# Tuning a nanobody against a Corynebacterium DUF6457 protein

The starting design is a 124-residue nanobody that grips its target with its CDR2 and CDR3 loops. The target is a DUF6457 domain-containing protein from Corynebacterium, possibly just one domain of it. All structures and binding changes described here come from computation, not experiment.

Target sequence: MSDKKNTDAEITSAHAWLEAVSAEFDADPQFIRSLTRELLDLTKHVAHGPSRPAAPLTAFLVGVAAGKKLSGEESTEEAATATREKIDAVEALLTRYQGGAHRTNEEQNS

Starting nanobody: QVQLQESGGGLVQAGGSLRLSCAASEHSISTYTMGWFRQAPGKEREFVAAISWSGRSAYYADSVKGRFTISRDNAKRTQYLQMSSLKPEDTAVYYCAAGRVLFGRLRPSNAEYWGQGTQVTVSS

This is the structural model for those sequences.
């Protein structure tokens, strides 16, 4: 059973929703669109690794950390690049976390 | 390639009003921040006004605040600068600009497209 059709529909409605959110904040919608796959992958890695409830909270902390570095003079692409650096830092943390301590596979199989 | 074309410049007496328009050649501009800069002879180009892609936020230089109003019509791919209470020091070439910025502040460094300029002359 493939969930590809449901996943495509969910991604389509996510873009429409995020465009509306971007308009609400008067932010360029291309910013979140250019980061969508990377953020979804990050939240998936957190949910299947350390903790499912931590996934959206990790993404929130990434946004706060990236925002702290922005002066408001950046292009959308420069802002996206700065945000990717924070995503990469958390992905590196996940590698250390999983490689050093935990056996999450048993929990996922239950 | 997006092209920006200004119109509406001219000669006007002090205290008068003028409306500048800037038309874009492509619909892709609809998610760009748009704005105006001006340059008087012998001076550096300075920021005048900008408006966010959604039209919800407008920003103005202190020297024009309360006298100028920026707006946009995305269906027409056009932005407008309504200038009122004009002064001789408003005399300059006015340039339309557009750039992709996360939050609404337009700078020469992040403006991707520029018009050719339109002259505004305010006589005393």
């Amino acid at each position: 059973m493939s969930d590809k059709k449901n996943t495509d529909a969910e991604i389509t409605s996510a873009h429409a929703w995020l465009e509306a959110v971007s308009a609400e904040f008067d932010a360029d919608p291309q910013f979140i669109r250019s980061l969508t796959r990377e953020l979804l992958d990050l939240t998936k890695h957190v949910a299947h690794g350390p903790s499912r409830p931590a996934a959206p909270l990790t993404a929130f902390l990434v946004g706060v950390a990236a925002g702290k570095k922005l002066s408001g003079e950046e292009s959308t692409e420069e802002a996206a690049t700065a945000t990717r650096e924070k995503i990469d830092a958390v992905e590196a943390l996940l590698t250390r976390y999983q490689g050093g301590a935990h056996r999450t596979n048993e929990e996922q199989n239950s | 390639q997006v092209q920006l074309q200004e119109s509406g410049g001219g000669l006007v007496q002090a205290g008068g009003s003028l409306r500048l328009s800037c038309a874009a050649s492509e619909h892709s501009i609809s998610t760009y921040t748009m704005g105006w800069f001006r340059q008087a002879p012998g001076k550096e180009r300075e920021f005048v006004a900008a408006i966010s892609w959604s039209g919800r936020s407008a920003y103005y230089a202190d020297s024009v605040k309360g006298r100028f109003t920026i707006s946009r019509d995305n269906a027409k791919r056009t932005q407008y600068l309504q200038m009122s209470s004009l002064k001789p020091e408003d005399t300059a070439v006015y340039y339309c600009a557009a750039g992709r910025v996360l939050f609404g502040r337009l700078r020469p460094s992040n403006a991707e497209y520029w018009g050719q300029g339109t002259q505004v002359t305010v006589s005393s």

Numbering runs sequentially along each chain, without an antibody scheme. In CDR2, S52, S54 and S57 hydrogen-bond to D26 in a target loop, W53 rests on the target's A23, A27 and P29, and R56 reaches its A23 and E24. In CDR3, R100 and L102 bridge the target's D28 and T76, F103 covers its A27, and R107 and N110 meet E73 in another target loop.

Each round mutates the current lead, meaning the best nanobody so far, and is compared with it. The lead carries on unless a replacement is named.

## Round 1: S57P

S57 in CDR2 hydrogen-bonds to the target's D26. How does proline fare in its place?

The modelled interaction gets weaker. P57 leans against D26 without bonding to it. Proline has neither a hydroxyl nor a backbone NH to offer a carboxylate, and it restricts the loop, either of which could explain the loss.

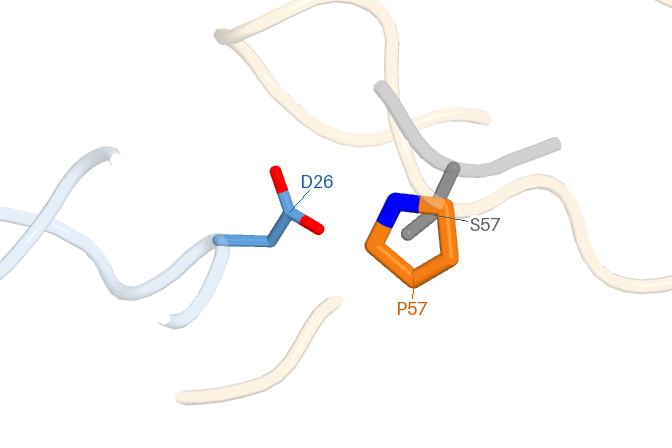
S57P beside the target's D26, with the old side chain in gray, the new one in orange and target residues in blue. Dashes in these pictures mark polar contacts in a single prediction; the description keeps to bonds found in a majority of the models.

## Round 2: R100G/V101P

In CDR3, R100 forms a salt bridge with the target's D28, lies against Q30 and bonds backbone to backbone with T76. V101 only grazes D28 and the E74–T76 stretch. What do glycine and proline do here?

The pair is predicted to be severely damaging, and the nanobody can no longer be placed reliably. Losing the charge and distorting the backbone are both plausible causes, but they cannot be separated.

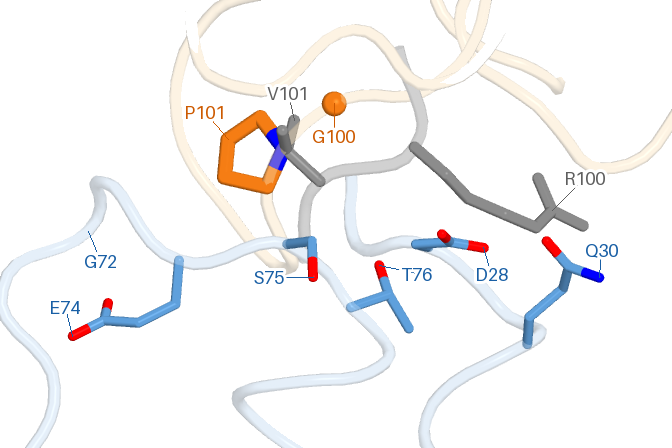
R100G/V101P with target residues including D28, Q30 and T76.

## Round 3: S54L

S54 is another CDR2 hydrogen-bond partner of the target's D26. What happens when it becomes leucine?

The mutation is predicted to be tolerated, with no clear gain. L54 settles on the target's helical A23. Elsewhere, R100 gains a backbone bond to the target's T76, while R56 loses its salt bridge to E24. The gains and losses may roughly cancel.

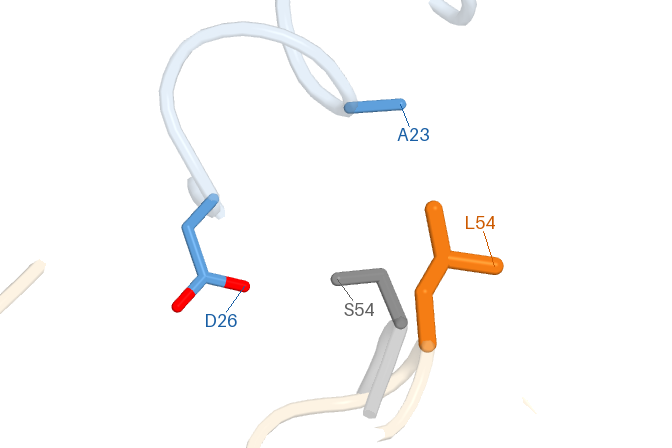
S54L near the target's A23 and D26.

## Round 4: R107F

R107 in CDR3 lies against the target's E73 and forms a salt bridge with it. How does an uncharged aromatic ring compare?

The modelled interaction gets stronger, and R107F becomes the current lead. F107 still rests on E73, and the nanobody's S109 gains a hydrogen bond to that residue's backbone. An exposed salt bridge is often worth little, so a rigid ring against the glutamate's carbon chain may serve better.

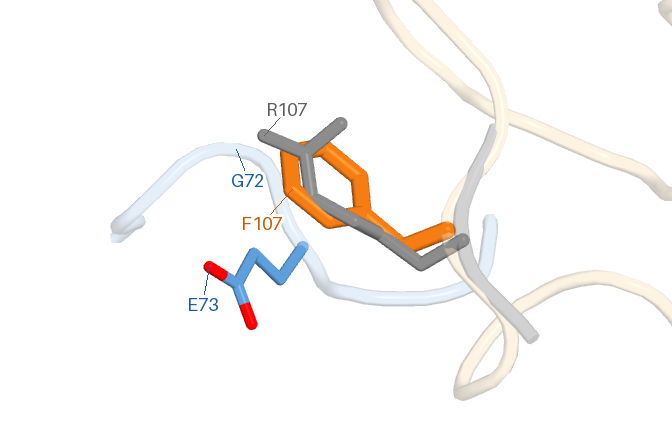
R107F beside the target's G72 and E73.

## Round 5: W53P/F107R

W53 in CDR2 covers the target's A23, A27 and P29 and bonds to the A27 backbone, while F107 rests on E73. What follows from proline at 53 with arginine back at 107?

The modelled interaction becomes much weaker. P53 merely brushes the target's D26, and R107 touches E73 without a salt bridge. The bonds from V101 to the target's T76 and from S109 to E73 disappear. Undoing R107F probably contributes, so the proline's share is uncertain.

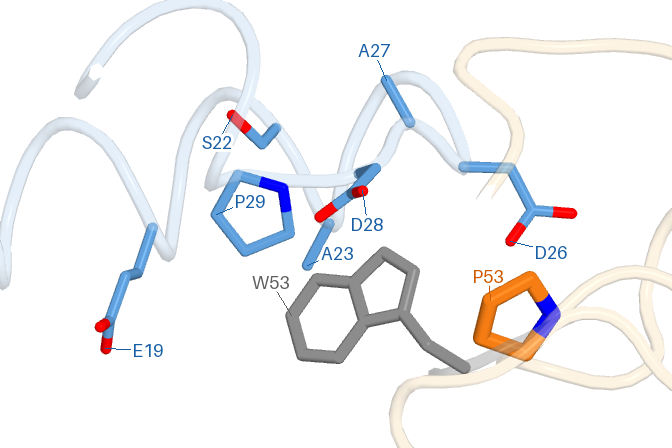
W53P with target residues including A23, D26, A27 and P29.

## Round 6: L102I

L102 in CDR3 nestles against the target's helical F31 and A79, and its backbone bonds to D28 and T76. Does its isomer behave any differently?

Isoleucine is predicted to be damaging. It keeps the F31, A79 and D28 contacts but drops the T76 bond, and the nanobody's R56 loses its salt bridge to E24. Branching close to the backbone may disturb the loop's fit.

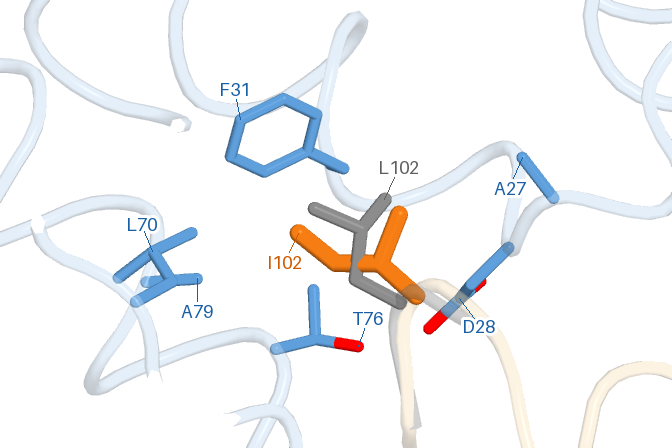
L102I among target residues including D28, F31, T76 and A79.

## Round 7: S109D

S109 in CDR3 hydrogen-bonds to the backbone of the target's E73. What is the effect of aspartate?

The modelled interaction weakens. D109 makes no lasting contact, and in CDR2, W53 slips off the target's A27 and S57 loses a backbone bond to D26. A carboxylate cannot donate a hydrogen bond as serine does, and the target's E73 and E74 may repel it.

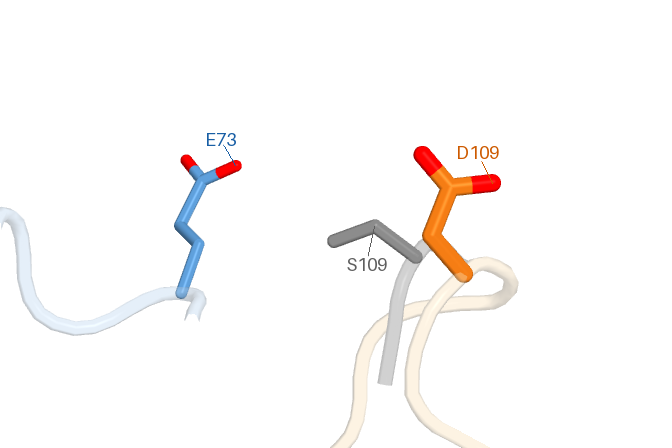
S109D near the target's E73.

## Round 8: R100K

R100 pairs with the target's D28, touches Q30 and bonds to the T76 backbone. How does lysine compare?

Modelled binding is essentially unchanged, and arginine stays. K100 keeps all these contacts and adds a backbone bond to T76, while the nanobody's N110 comes to rest on the target's E74. Either long, positive side chain appears to suit D28.

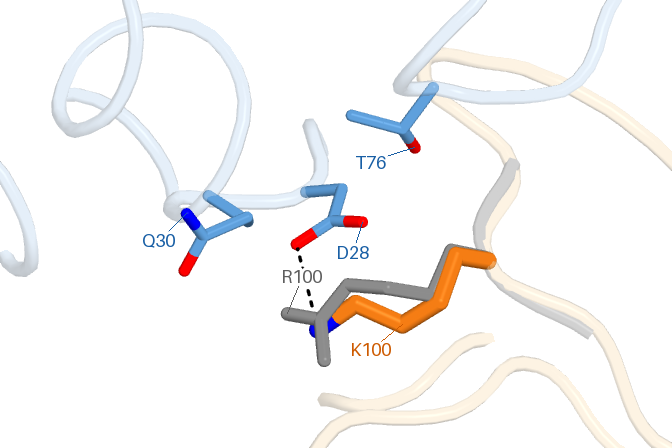
R100K with the target's D28, Q30 and T76.

## Round 9: R100S

What if R100, the partner of the target's D28, Q30 and T76, shrinks to serine?

This is predicted to be damaging. S100 hydrogen-bonds to D28 and T76 and keeps the backbone pairing, but the salt bridge and Q30 contact are gone. Neutral hydrogen bonds seem to be only a partial substitute.

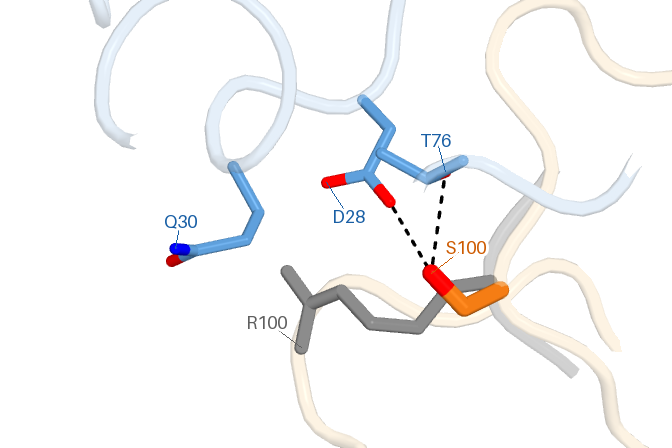
R100S with the target's D28, Q30 and T76.

## Round 10: S52F/R100G

S52 in CDR2 hydrogen-bonds to the target's D26, and R100 pairs with D28. How do phenylalanine and glycine fare at these positions?

The modelled interaction gets far weaker. F52 only leans on D26, and G100 holds just the target's T76, through its backbone. W53, S57 and L102 also lose contacts along the target's D26–D28 loop. Both aspartates lose polar partners, which probably matters, though neither mutation can be singled out.

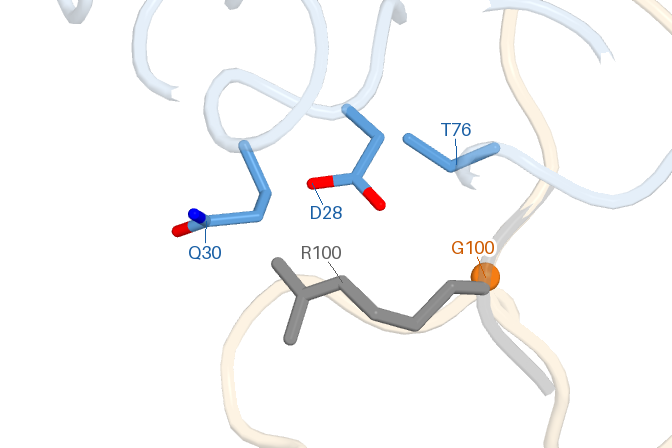
R100G with the target's D28, Q30 and T76.

## Round 11: R100N

Asparagine is polar, neutral and intermediate in size. What happens when it replaces R100 opposite the target's D28 and Q30?

The prediction is that it is severely damaging. N100 retains backbone bonds to the target's T76 but engages neither D28 nor Q30. Unlike serine, it offers D28 no hydrogen bond, which may explain the larger drop.

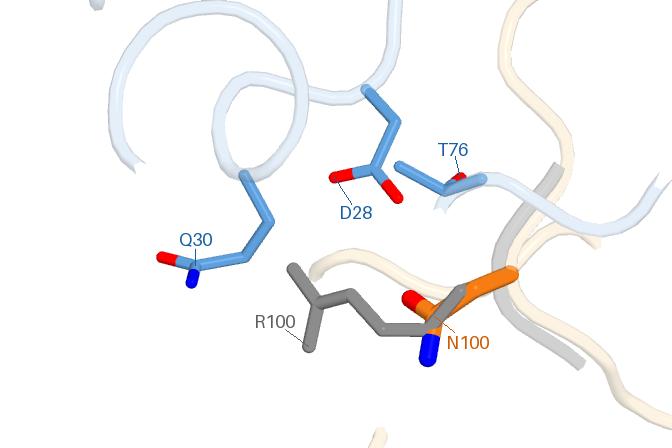
R100N with the target's D28, Q30 and T76.

## Round 12: S54G/L102M

S54 bonds to the target's D26, while L102 sits against F31 and A79 and bonds to D28 and T76. What do glycine and methionine bring?

The modelled interaction weakens sharply. G54 scarcely reaches D26, and M102 keeps D28 and F31 but loses A79 and T76. W53 also leaves the target's A27, and S109 releases E73. Methionine may fit poorly, but glycine could loosen CDR2 as well.

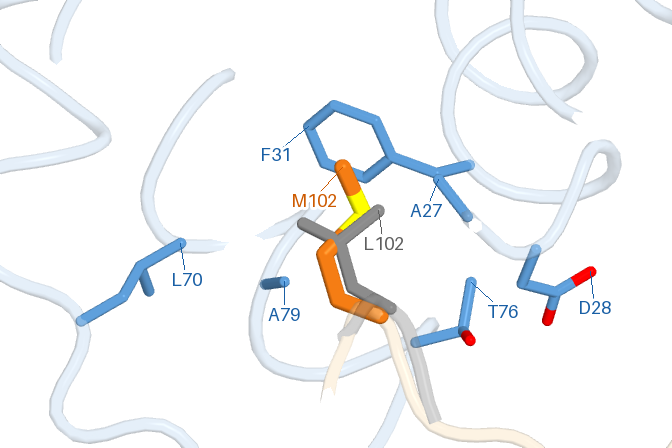
L102M among target residues including D28, F31, T76 and A79.

## Round 13: S52R

S52 hydrogen-bonds to the target's D26. How does arginine fare in this CDR2 position?

It is predicted to be advantageous, and S52R joins R107F in the current lead. R52 forms a salt bridge with D26, lies along it and bonds to its backbone. S57 gives up its backbone bond to D26, while N110 gains contact with the target's E74. Arginine's reach and charge probably let it engage this acidic loop more fully.

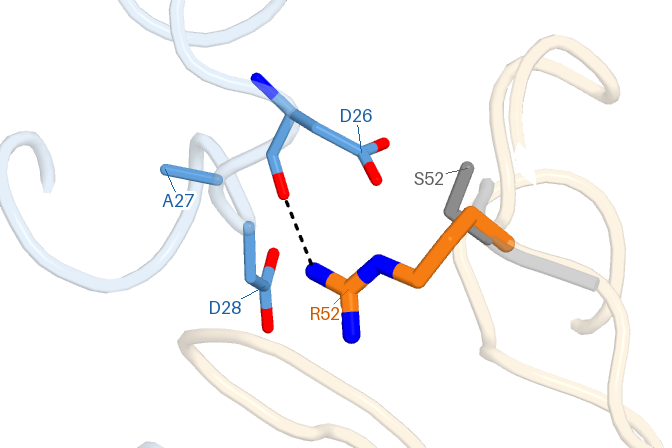
S52R beside the target's D26, A27 and D28.

## Round 14: R56V/L102R

In the current lead, R56 in CDR2 rests on the target's A23, and L102 touches F31 while bonding to D28 and T76. What comes of valine at 56 and arginine at 102?

The combination is predicted to be highly damaging, leaving no dependable binding arrangement. Putting a charge against hydrophobic F31 is a likely cause, although the loss of R56 may contribute.

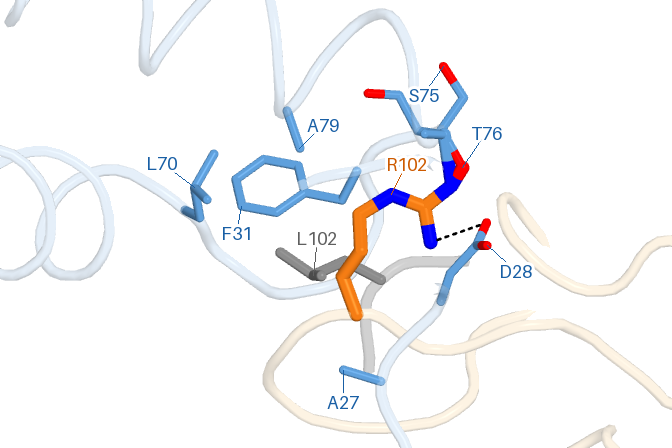
L102R among target residues including D28, F31, T76 and A79.

## Round 15: V101F/S109R

In CDR3, the backbone of V101 bonds to the target's T76, and S109 bonds to the E73 backbone. What happens when both grow larger?

The modelled interaction gets much weaker. F101 keeps its bond, and R109 touches E73 and forms a salt bridge with the target's E78. However, R100 and L102 each lose a backbone bond to T76, and N110 loses its bond to E73. Either bulky residue might be displacing CDR3.

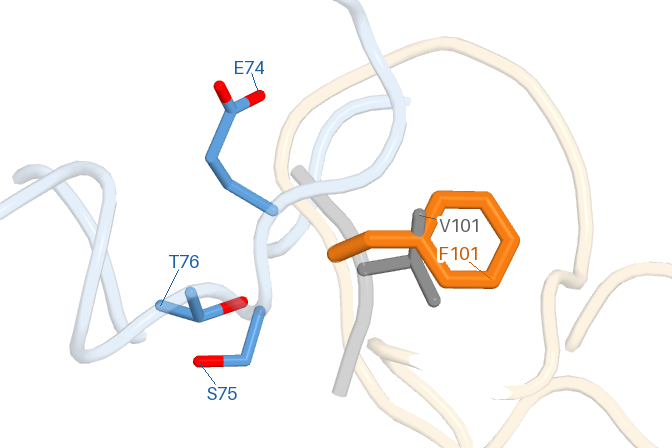
V101F near the target's E74, S75 and T76.

## Round 16: S109E

How does glutamate, which is longer than aspartate, do in place of S109 and its bond to the target's E73 backbone?

It too is predicted to be damaging. E109 finds no stable partner, and N110 lets go of the target's E74, though R56 gains a bond to the E24 backbone. As with aspartate, charge repulsion and the missing hydroxyl are the likely reasons.

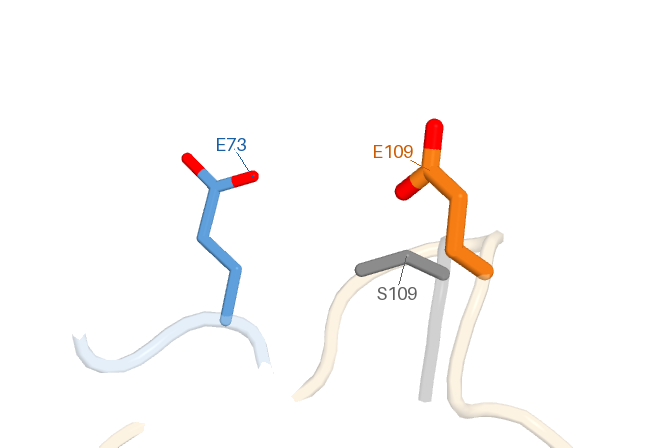
S109E near the target's E73.

## Round 17: R52A/R100D

R52 and R100 form salt bridges with the target's D26 and D28, respectively. What do alanine at 52 and aspartate at 100 do?

The modelled interaction is drastically weaker, with no trustworthy placement of the nanobody. Both positive charges are gone, and D100 would probably repel D28, but the individual effects are unknown.

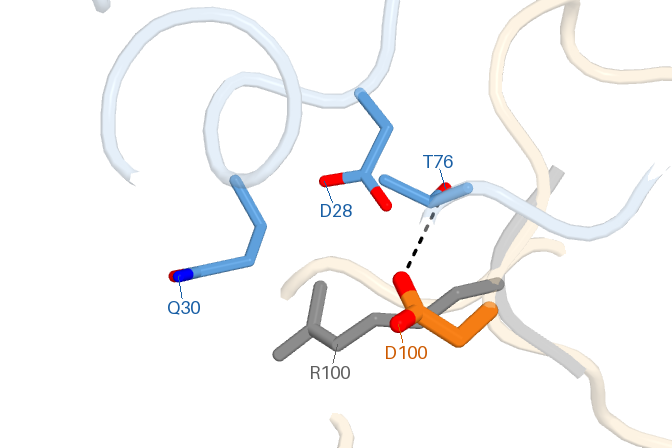
R100D with the target's D28, Q30 and T76.

## Round 18: W53P/A58T

W53 now touches the target's A23 and P29 and bonds to the A27 backbone, while A58, also in CDR2, has no lasting target contact. How do proline and threonine fare together?

The modelled interaction gets stronger, and both mutations enter the current lead. Neither new residue holds a stable contact with the target, so contacts do not explain the gain, and neither can take the credit alone. Round 5 also included W53P, but with S52 and R107, so its effect may depend on context.

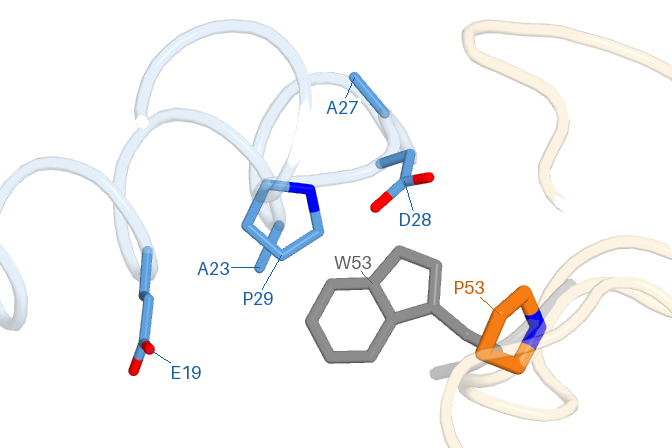
W53P with target residues including A23, A27 and P29.

## Round 19: R100K

In this lead, R100 still pairs with the target's D28, touches Q30 and bonds to T76. How does lysine compare now that CDR2 has changed?

It is again predicted to be tolerated, without improvement, so arginine stays. K100 keeps the salt bridge and the T76 bonds but loses Q30, suggesting that the charge matters more than the Q30 contact.

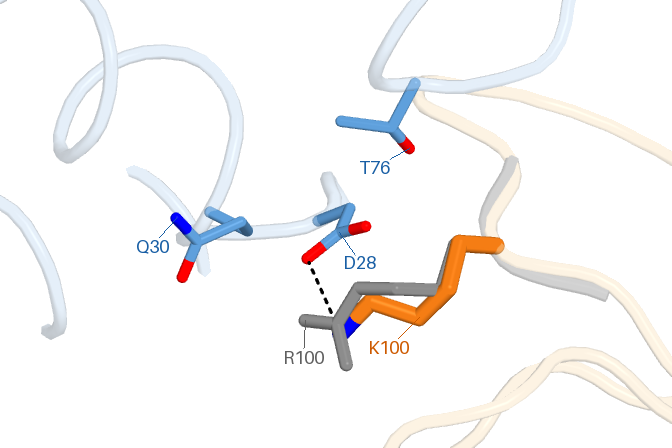
R100K with the target's D28, Q30 and T76.

## What this target wants from a binder

The best design carries S52R, W53P, A58T and R107F. It is predicted to bind far more strongly than the starting nanobody, and its interface is modelled with confidence.

Final nanobody: QVQLQESGGGLVQAGGSLRLSCAASEHSISTYTMGWFRQAPGKEREFVAAIRPSGRSTYYADSVKGRFTISRDNAKRTQYLQMSSLKPEDTAVYYCAAGRVLFGRLFPSNAEYWGQGTQVTVSS

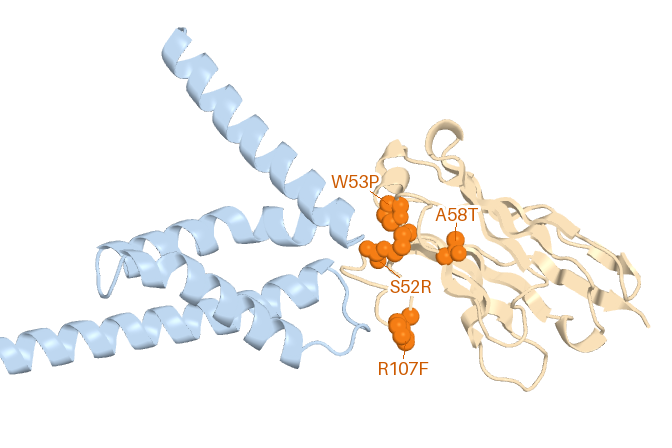
The final complex, with the target in pale blue, the nanobody in pale orange and the side chains that differ from the start as orange spheres.

The predictions favor long, positive side chains facing the target's D26–D28 loop. Nanobody position 100 needs arginine or lysine for D28. Position 52 prefers arginine to serine, although in the final model it lies along D26 and bonds to its backbone without a salt bridge. S57 supplies a hydrogen bond to D26, while position 54 also accepts leucine. W53 appears dispensable, at least when replaced by proline alongside R52, T58 and F107.

In CDR3, the predictions favor preserving the backbone bonds from positions 100–102 to the target's T76 and from 102 to D28. Leucine suits position 102, against the target's F31, and F103 covers A27. At the target's E73–S75 loop, phenylalanine is preferred to arginine at 107, with the small polar S109 and N110 bonding to the target backbone.

The predictions argue against short neutral residues at 100, isoleucine at 102, proline at 57 and acidic residues at 109. Positive charge is not favored everywhere on this acidic surface: arginine at 102 or 109 appears only in pairs predicted to be severely damaging.